The binder covers a surface of the DUF6968 domain-containing protein from Polyangium where a helix lies beside a stretch of strand. The target's helix offers methionine, valine and leucine side chains, the strand offers charged groups and a tryptophan, and the C-terminal tail adds a phenylalanine. The 94-residue minibinder meets this surface mainly with its second and third helices.

Target sequence: MKRVVAERILEFRQSQESKPKNVRVRIGAPQKEGNDWSVEYEIRGPGRRREKRKVWGIDSVQALHMAMGSVPVDVRGIEMLTGGKVTFLGGEDLMFPSFK

Starting binder: MRLFRRFRERFDLEEVKDELERAESFEELYELLSEYTYERALRRLRSYDARKAILIFKEGIYNSYVGENDLEALKKAIFDLAKFIDELYRAERR

Here is the predicted structure of the unmutated complex.
């Protein structure tokens, strides 16, 4: 991912008593791909987990919106896999957009 | 042109079924689900509503299976999403 335009560090705990581990979210700049726009993002952590994803939108705003909305979905996947919990500033609201 | 000869033009449910049957861990199922939604669905489907619906469905799976250790239950849920994606693809084209 060439140009990081947004970053957020989330907290992961395997259990309530565990020391937090970082989950670093980085969102890349929108790039035009034919008639669409794409945004790459990555989630690093907890531990050695690494995920890199690409999403698309009709313009750069929609592509960014799709990326920011996809992040919390992927975080729920990490919680499913690990059995742990991810917070932002100690709270369950990660403060990313959600789809409705 | 030739770069796309091995490329599938639609969501192949028989292939998905085989891939899910072979998976042996939640990690493998997570990666398959990510591939189905990001690489095979969101890249192909142009409708914003379709893309959004897929992500909402996927989030529902994750939320429903926190702490679950029944692989067959998760496989079934992912296959249901795959069927949903196939329906969206058919509705968008032809």
């Amino acid at each position: 991912m060439k140009r990081v335009v947004a970053e957020r560090i989330l907290e992961f705990r395997q259990s309530q008593e565990s020391k937090p581990k970082n989950v670093r979210v980085r969102i890349g700049a929108p790039q035009k791909e034919g008639n669409d726009w794409s945004v790459e993002y990555e989630i690093r952590g907890p531990g050695r987990r690494r995920e890199k994803r690409k999403v698309w939108g009709i313009d750069s705003v929609q592509a960014l919106h799709m990326a920011m909305g996809s992040v919390p979905v992927d975080v729920r996947g990490i919680e499913m896999l690990t059995g742990g919990k991810v917070t932002f500033l100690g709270g369950e609201d990660l403060m990313f957009p959600s789809f409705k | 042109m030739r770069l796309f000869r091995r490329f599938r033009e639609r969501f192949d449910l028989e292939e998905v079924k085989d891939e899910l049957e072979r998976a042996e861990s939640f990690e493998e199922l997570y990666e398959l689900l990510s591939e189905y939604t990001y690489e095979r669905a969101l890249r192909r489907l142009r409708s914003y509503d379709a893309r959004k619906a897929i992500l909402i469905f996927k989030e529902g799976i994750y939320n429903s299976y926190v702490g679950e250790n029944d692989l067959e239950a998760l496989k079934k849920a992912i296959f249901d999403l795959a069927k949903f994606i196939d329906e969206l693809y058919r509705a968008e084209r032809r």

Every structure here, and every gain, loss or tie in binding, is a computational estimate rather than a measurement. Each variant is made from the incumbent, the best design so far, and its edit is kept only if it improves on that design.

## Y62->L

With Y62->L, the binder is predicted to end up binding about as well as before. Y62, on binder helix 3, rests against V73, R76, G77 and M80 of the target's helix. Leucine reaches the same residues, suggesting that this patch needs neither the ring nor its hydroxyl.

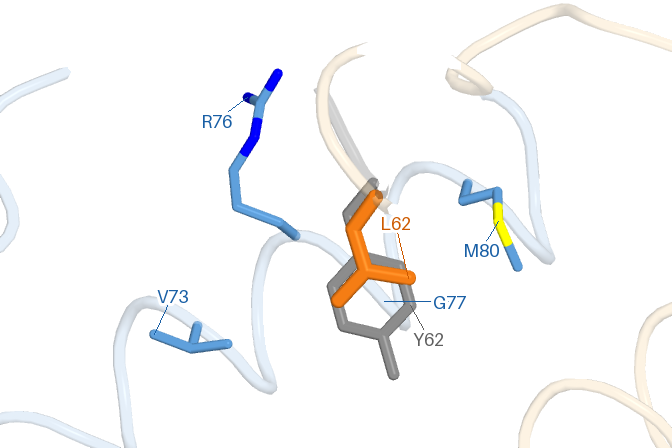
Y62->L, with the old side chain gray, the new one orange, and target V73, R76, G77 and M80 blue. Only one of the repeated predictions is pictured each time, with dashes for its possible hydrogen bonds; only those that persist from model to model count as bonds in the text.

## Y62->W

Predicted binding strength for the Y62->W variant is lower than for the incumbent. Tryptophan touches the same target residues as tyrosine and leucine, so the contacts do not explain the drop. Its larger ring system may fit less comfortably against the helix.

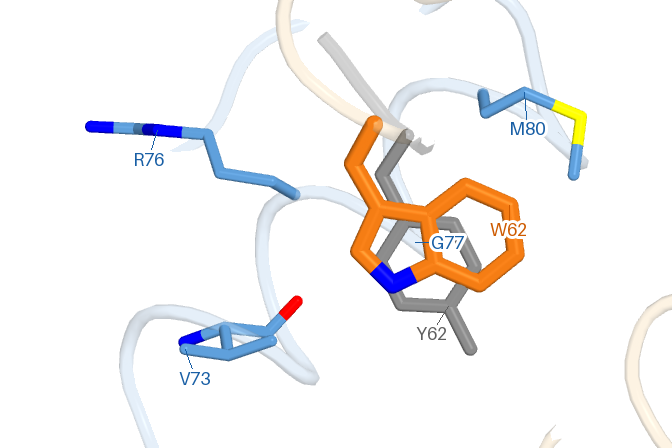
Y62->W beside target V73, R76, G77 and M80.

## E59->K

If the binder takes on E59->K, its engagement with the target is expected to be preserved. Both side chains lean from helix 3 onto target V73. Since reversing the charge matters little, that contact probably relies on the carbon stem they share.

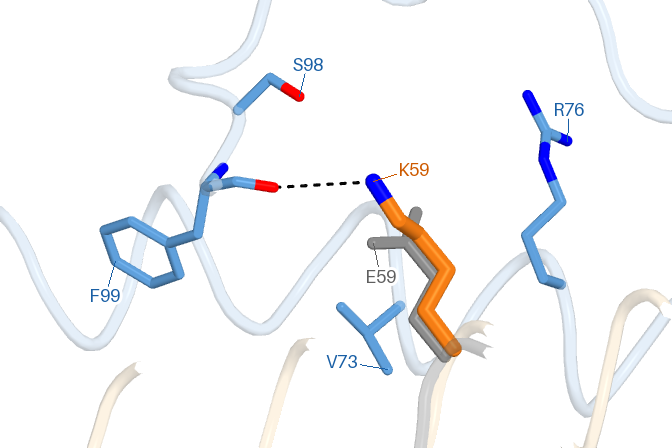
E59->K with target V73, R76, S98 and F99.

## E27->L

If E27->L is made, binding is predicted to be poorer. E27, on binder helix 2, forms a salt bridge with target R49. Leucine gives that up and touches target L81 instead, a nonpolar contact that apparently cannot repay the lost charge pair.

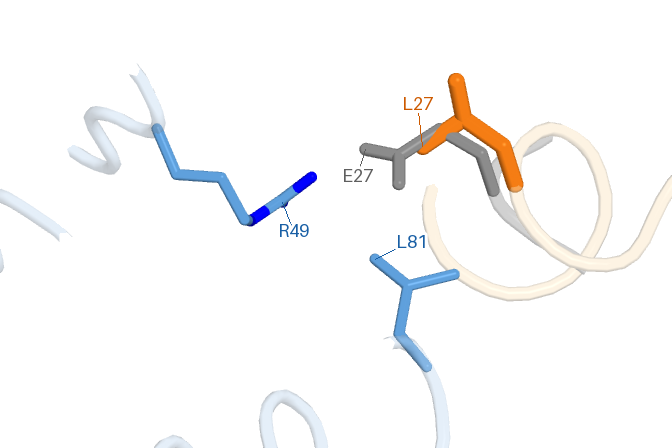
E27->L near target R49 and L81.

## Y30->L

The computed effect of Y30->L on binding is strongly negative. From helix 2, Y30 spans the target's strand and helix, hydrogen bonding to E51 while lying against E51, G77 and L81. Leucine keeps only the L81 contact. Losing both the ring's reach and the hydroxyl is the likely cause, though binder R51 also trades a salt bridge with target D36 for a hydrogen bond to target Q62.

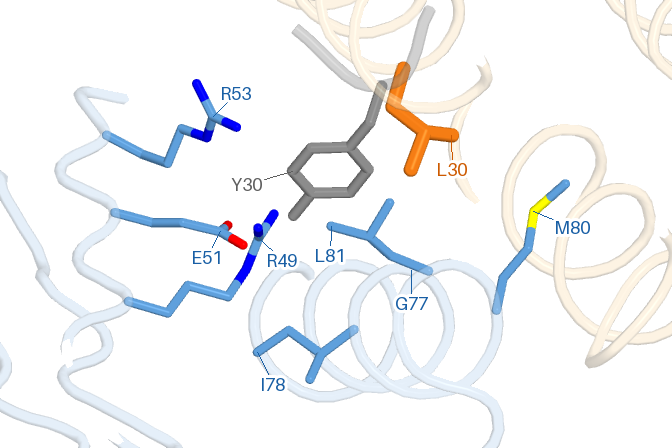
Y30->L among target residues including E51, G77 and L81.

## E59->R

As for E59->R, modelled binding ends up about where it was. Arginine keeps the contact with target V73 and reaches the target's tail, hydrogen bonding to S98 and the backbone of F99. These bonds may only just repay the cost of ordering a long side chain and removing its water.

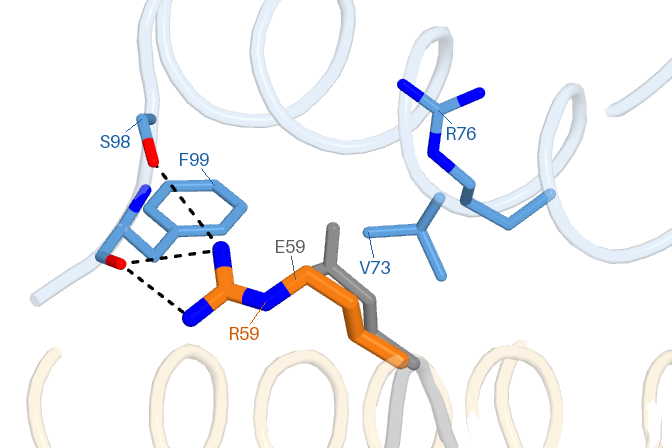
E59->R with target V73, R76, S98 and F99.

## L55->M

The L55->M variant has a higher predicted binding strength than the incumbent. L55, on binder helix 3, touches only target F99. Methionine keeps that contact and adds S70 and V73 on the target's helix, while binder L42 picks up target M66. The longer, unbranched side chain seems to fill the space between helix and tail better. This variant becomes the incumbent.

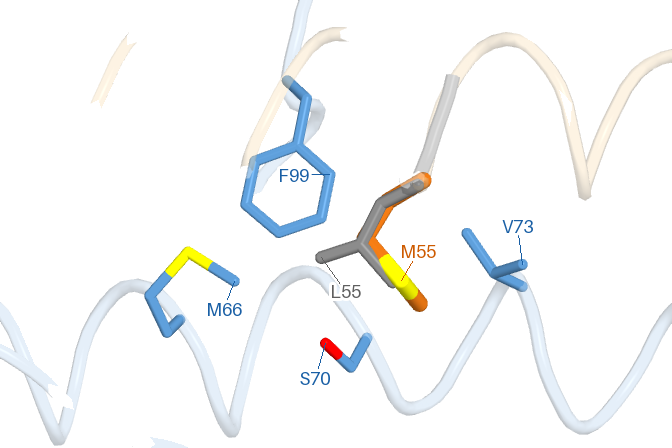
L55->M amid target M66, S70, V73 and F99.

## L42->Q

If the binder takes on L42->Q, its engagement is expected to be enhanced. On helix 2, leucine meets only target M66, whereas glutamine also lies against V55 and W56 of the target's strand. Nearby, binder Y48 gains a hydrogen bond to the backbone of target M66, and binder R51 gains one to target Q62 while losing its packing against W56.

Glutamine makes no hydrogen bond to the target itself, so the benefit may come from broader packing and better-placed neighbours. The incumbent now carries both M55 and Q42.

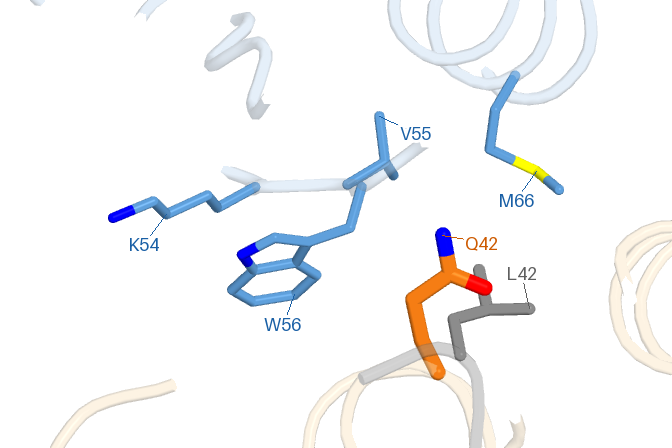
L42->Q beside target K54, V55, W56 and M66.

## I56->R

With I56->R made, predicted binding is comparable to the incumbent's. Isoleucine on helix 3 touches target F99, and arginine adds contact with target K100 and a hydrogen bond to its backbone. K100 ends the chain and may be too mobile to make a useful anchor.

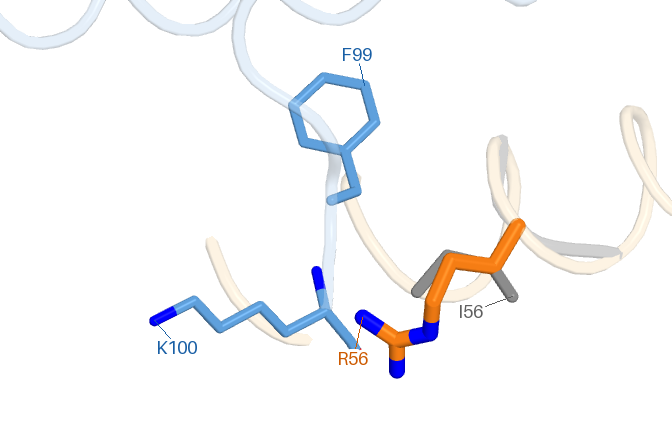
I56->R next to target F99 and K100.

## L74->F

The modelled effect of L74->F on binding is neutral. From binder helix 4, either side chain touches only target M80. Both suit a methionine partner, and the larger ring finds nothing new.

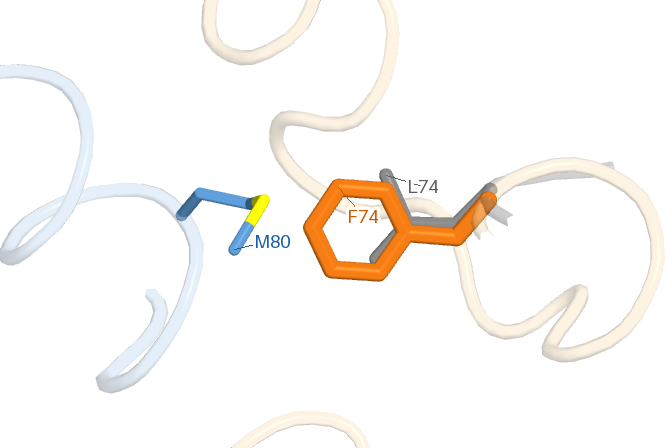
L74->F with target M80.

## S34->Q

As for S34->Q, the binder is predicted to bind about as well as before. Serine on helix 2 hydrogen bonds to target R53, while glutamine lies along R53 and bonds to target D74. It looks like an even exchange of polar partners.

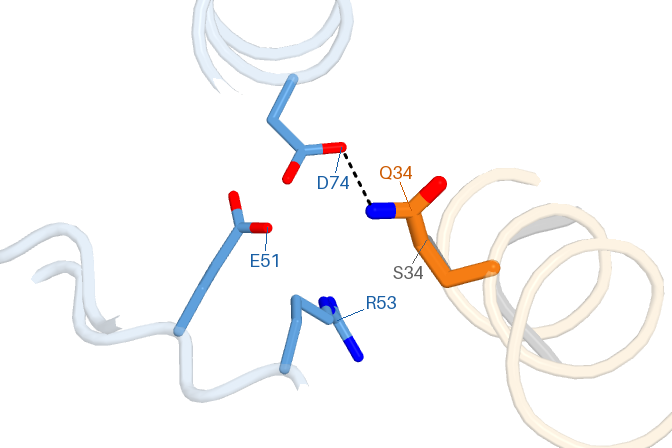
S34->Q near target E51, R53 and D74.

## R43->V

Computed binding strength for the R43->V variant is level with the incumbent's. Arginine on helix 2 rests on target W56, which the short valine hardly reaches. Binder Q42 also loses target M66, while binder I56 gains target K100. The arginine's contact appears dispensable.

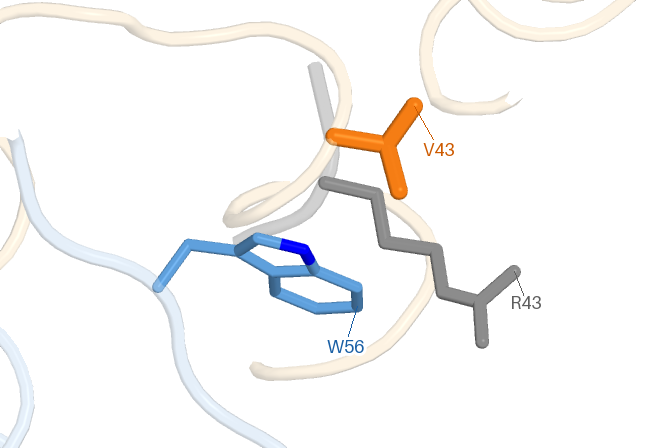
R43->V beside target W56.

## E59->A

Taking on E59->A is expected to preserve the binder's engagement. Even alanine's methyl group reaches target V73, supporting the idea that this contact needs only the base of the side chain.

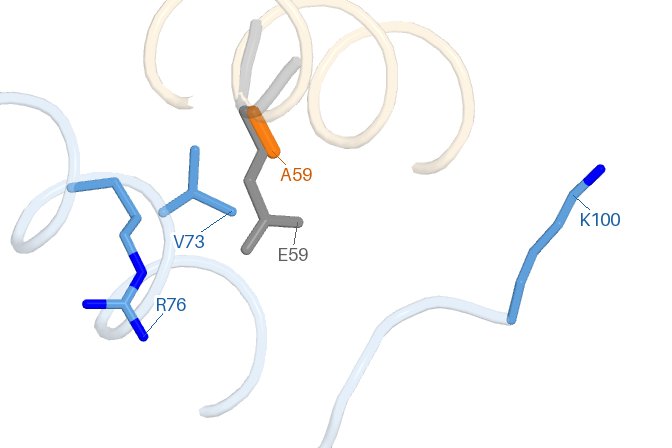
E59->A with target V73, R76 and K100.

## E59->L

If E59->L is made, binding is predicted to be comparable. Leucine adds target R76 to the existing V73 contact, and binder N63 gains a hydrogen bond to R76. As with arginine here, extra contacts bring no clear advantage.

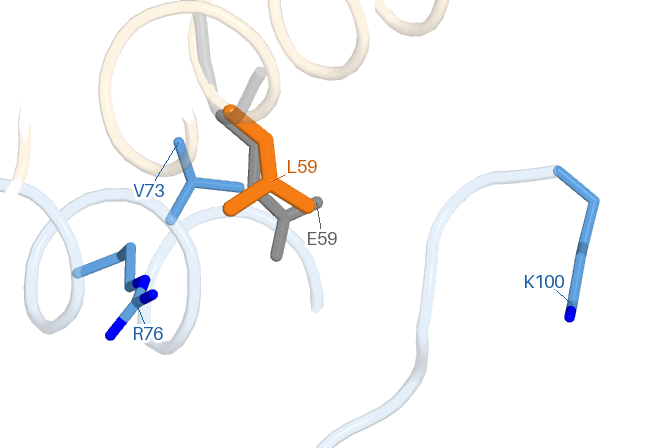
E59->L with target V73, R76 and K100.

## K52->M

The predicted effect of K52->M on binding is neutral. Lysine and methionine both extend from helix 3 to target F99. A flexible chain against the ring seems sufficient, with or without a charged tip.

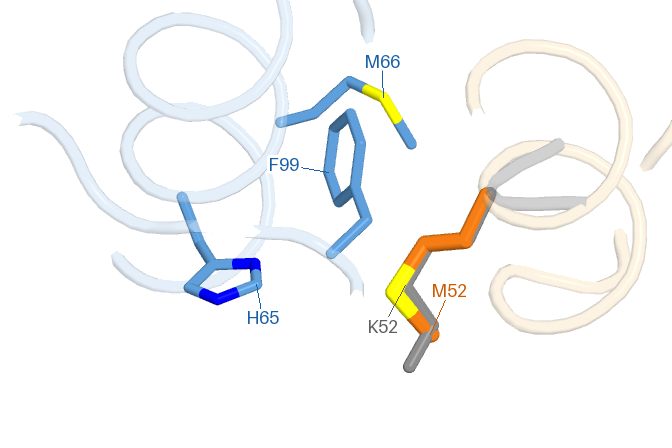
K52->M near target H65, M66 and F99.

## Y48->Q

With Y48->Q, modelled binding ends up much as before. Y48, on helix 3, sits against target Q62, H65 and M66, hydrogen bonding to H65 and the M66 backbone. Glutamine still touches Q62 and M66 but bonds to the backbone of target W56 instead. Binder Q42 and R51 shift their contacts too, so this corner may allow several similarly good arrangements.

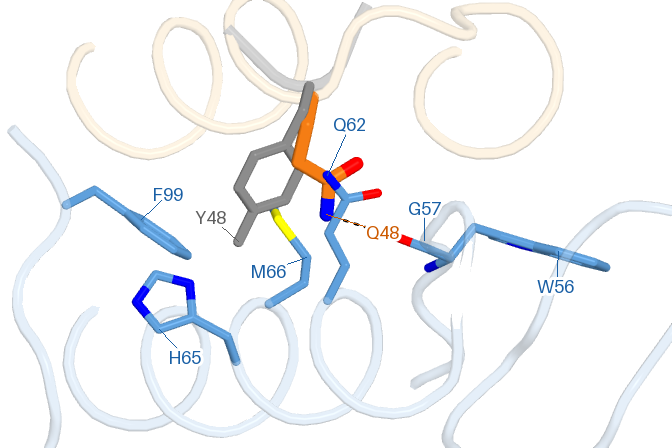
Y48->Q among target residues including W56, Q62, H65 and M66.

## F26->M

Predicted binding strength for the F26->M variant matches the incumbent's. Phenylalanine on helix 2 only grazes target L81, and methionine settles against target M80 instead. This extra nonpolar contact may be too peripheral to matter.

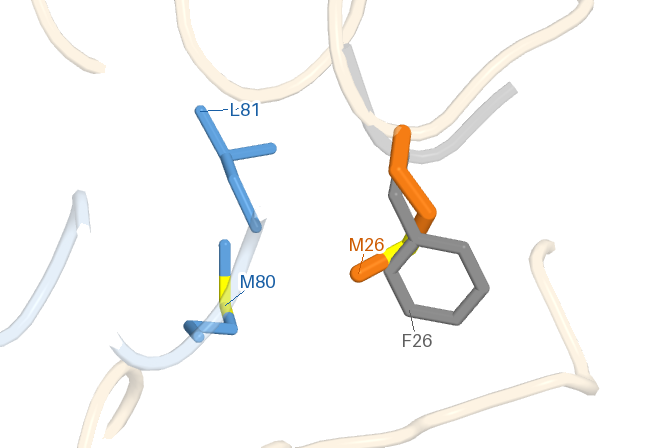
F26->M beside target M80 and L81.

## Y30->V

If the binder takes on Y30->V, its engagement is expected to be impaired. Like leucine earlier, valine retains target L81 but loses G77 and both the packing and the hydrogen bond with E51. A smaller aliphatic side chain apparently cannot replace this tyrosine, though neither edit separates the value of the ring from that of the hydroxyl.

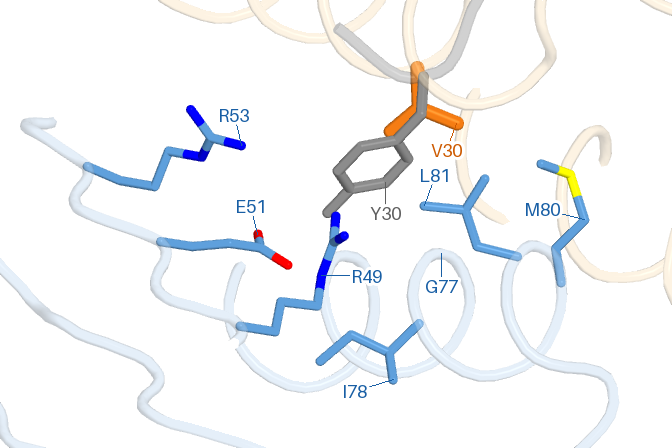
Y30->V among target residues including E51, G77 and L81.

## E35->D

If E35->D is made, computed binding is comparable. Neither acid at this helix 2 position makes lasting contact with the target, so shortening the side chain has little to disturb at the interface.

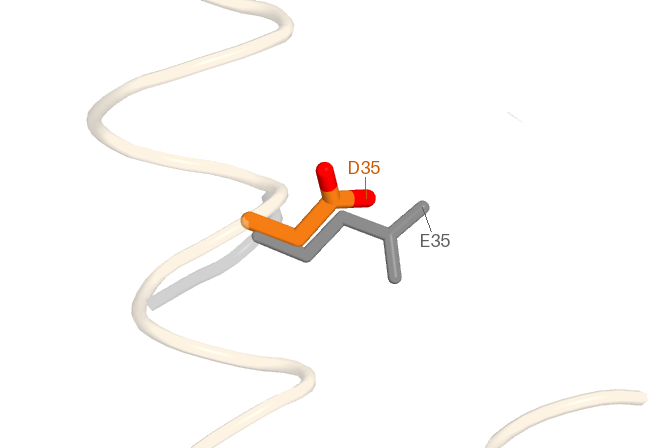
E35->D, with no target residue close enough to draw.

## What the target wants

The best design combines L42->Q/L55->M. It is predicted to bind far better than the starting design, and its interface is modelled with confidence.

Final binder: MRLFRRFRERFDLEEVKDELERAESFEELYELLSEYTYERAQRRLRSYDARKAIMIFKEGIYNSYVGENDLEALKKAIFDLAKFIDELYRAERR

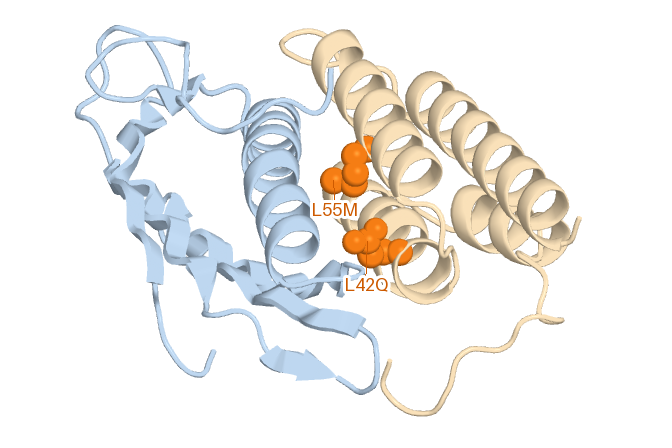
The final complex, with the target pale blue, the binder pale orange, and the side chains from L42->Q/L55->M as orange spheres.

On binder helix 2, the predictions favor glutamate at 27 to pair with target R49, and tyrosine at 30 to bond with target E51 while covering G77 and L81. They prefer glutamine to leucine at 42, between target V55, W56 and M66. Binder Y38 hydrogen bonds to target Y41 and D74, but no variant tests its importance.

On helix 3, they favor methionine at 55, linking target S70 and V73 with F99. Binder position 62 accepts tyrosine or leucine against the target's helix. Position 59 tolerates either charge or none, and the single substitutions at 26, 34, 35, 43, 48, 52, 56 and 74 across the binder leave predicted binding about the same, even when they add contacts.

The binder edits to avoid, by these predictions, are leucine in place of the salt-bridging E27, a smaller aliphatic residue in place of Y30, and tryptophan at 62.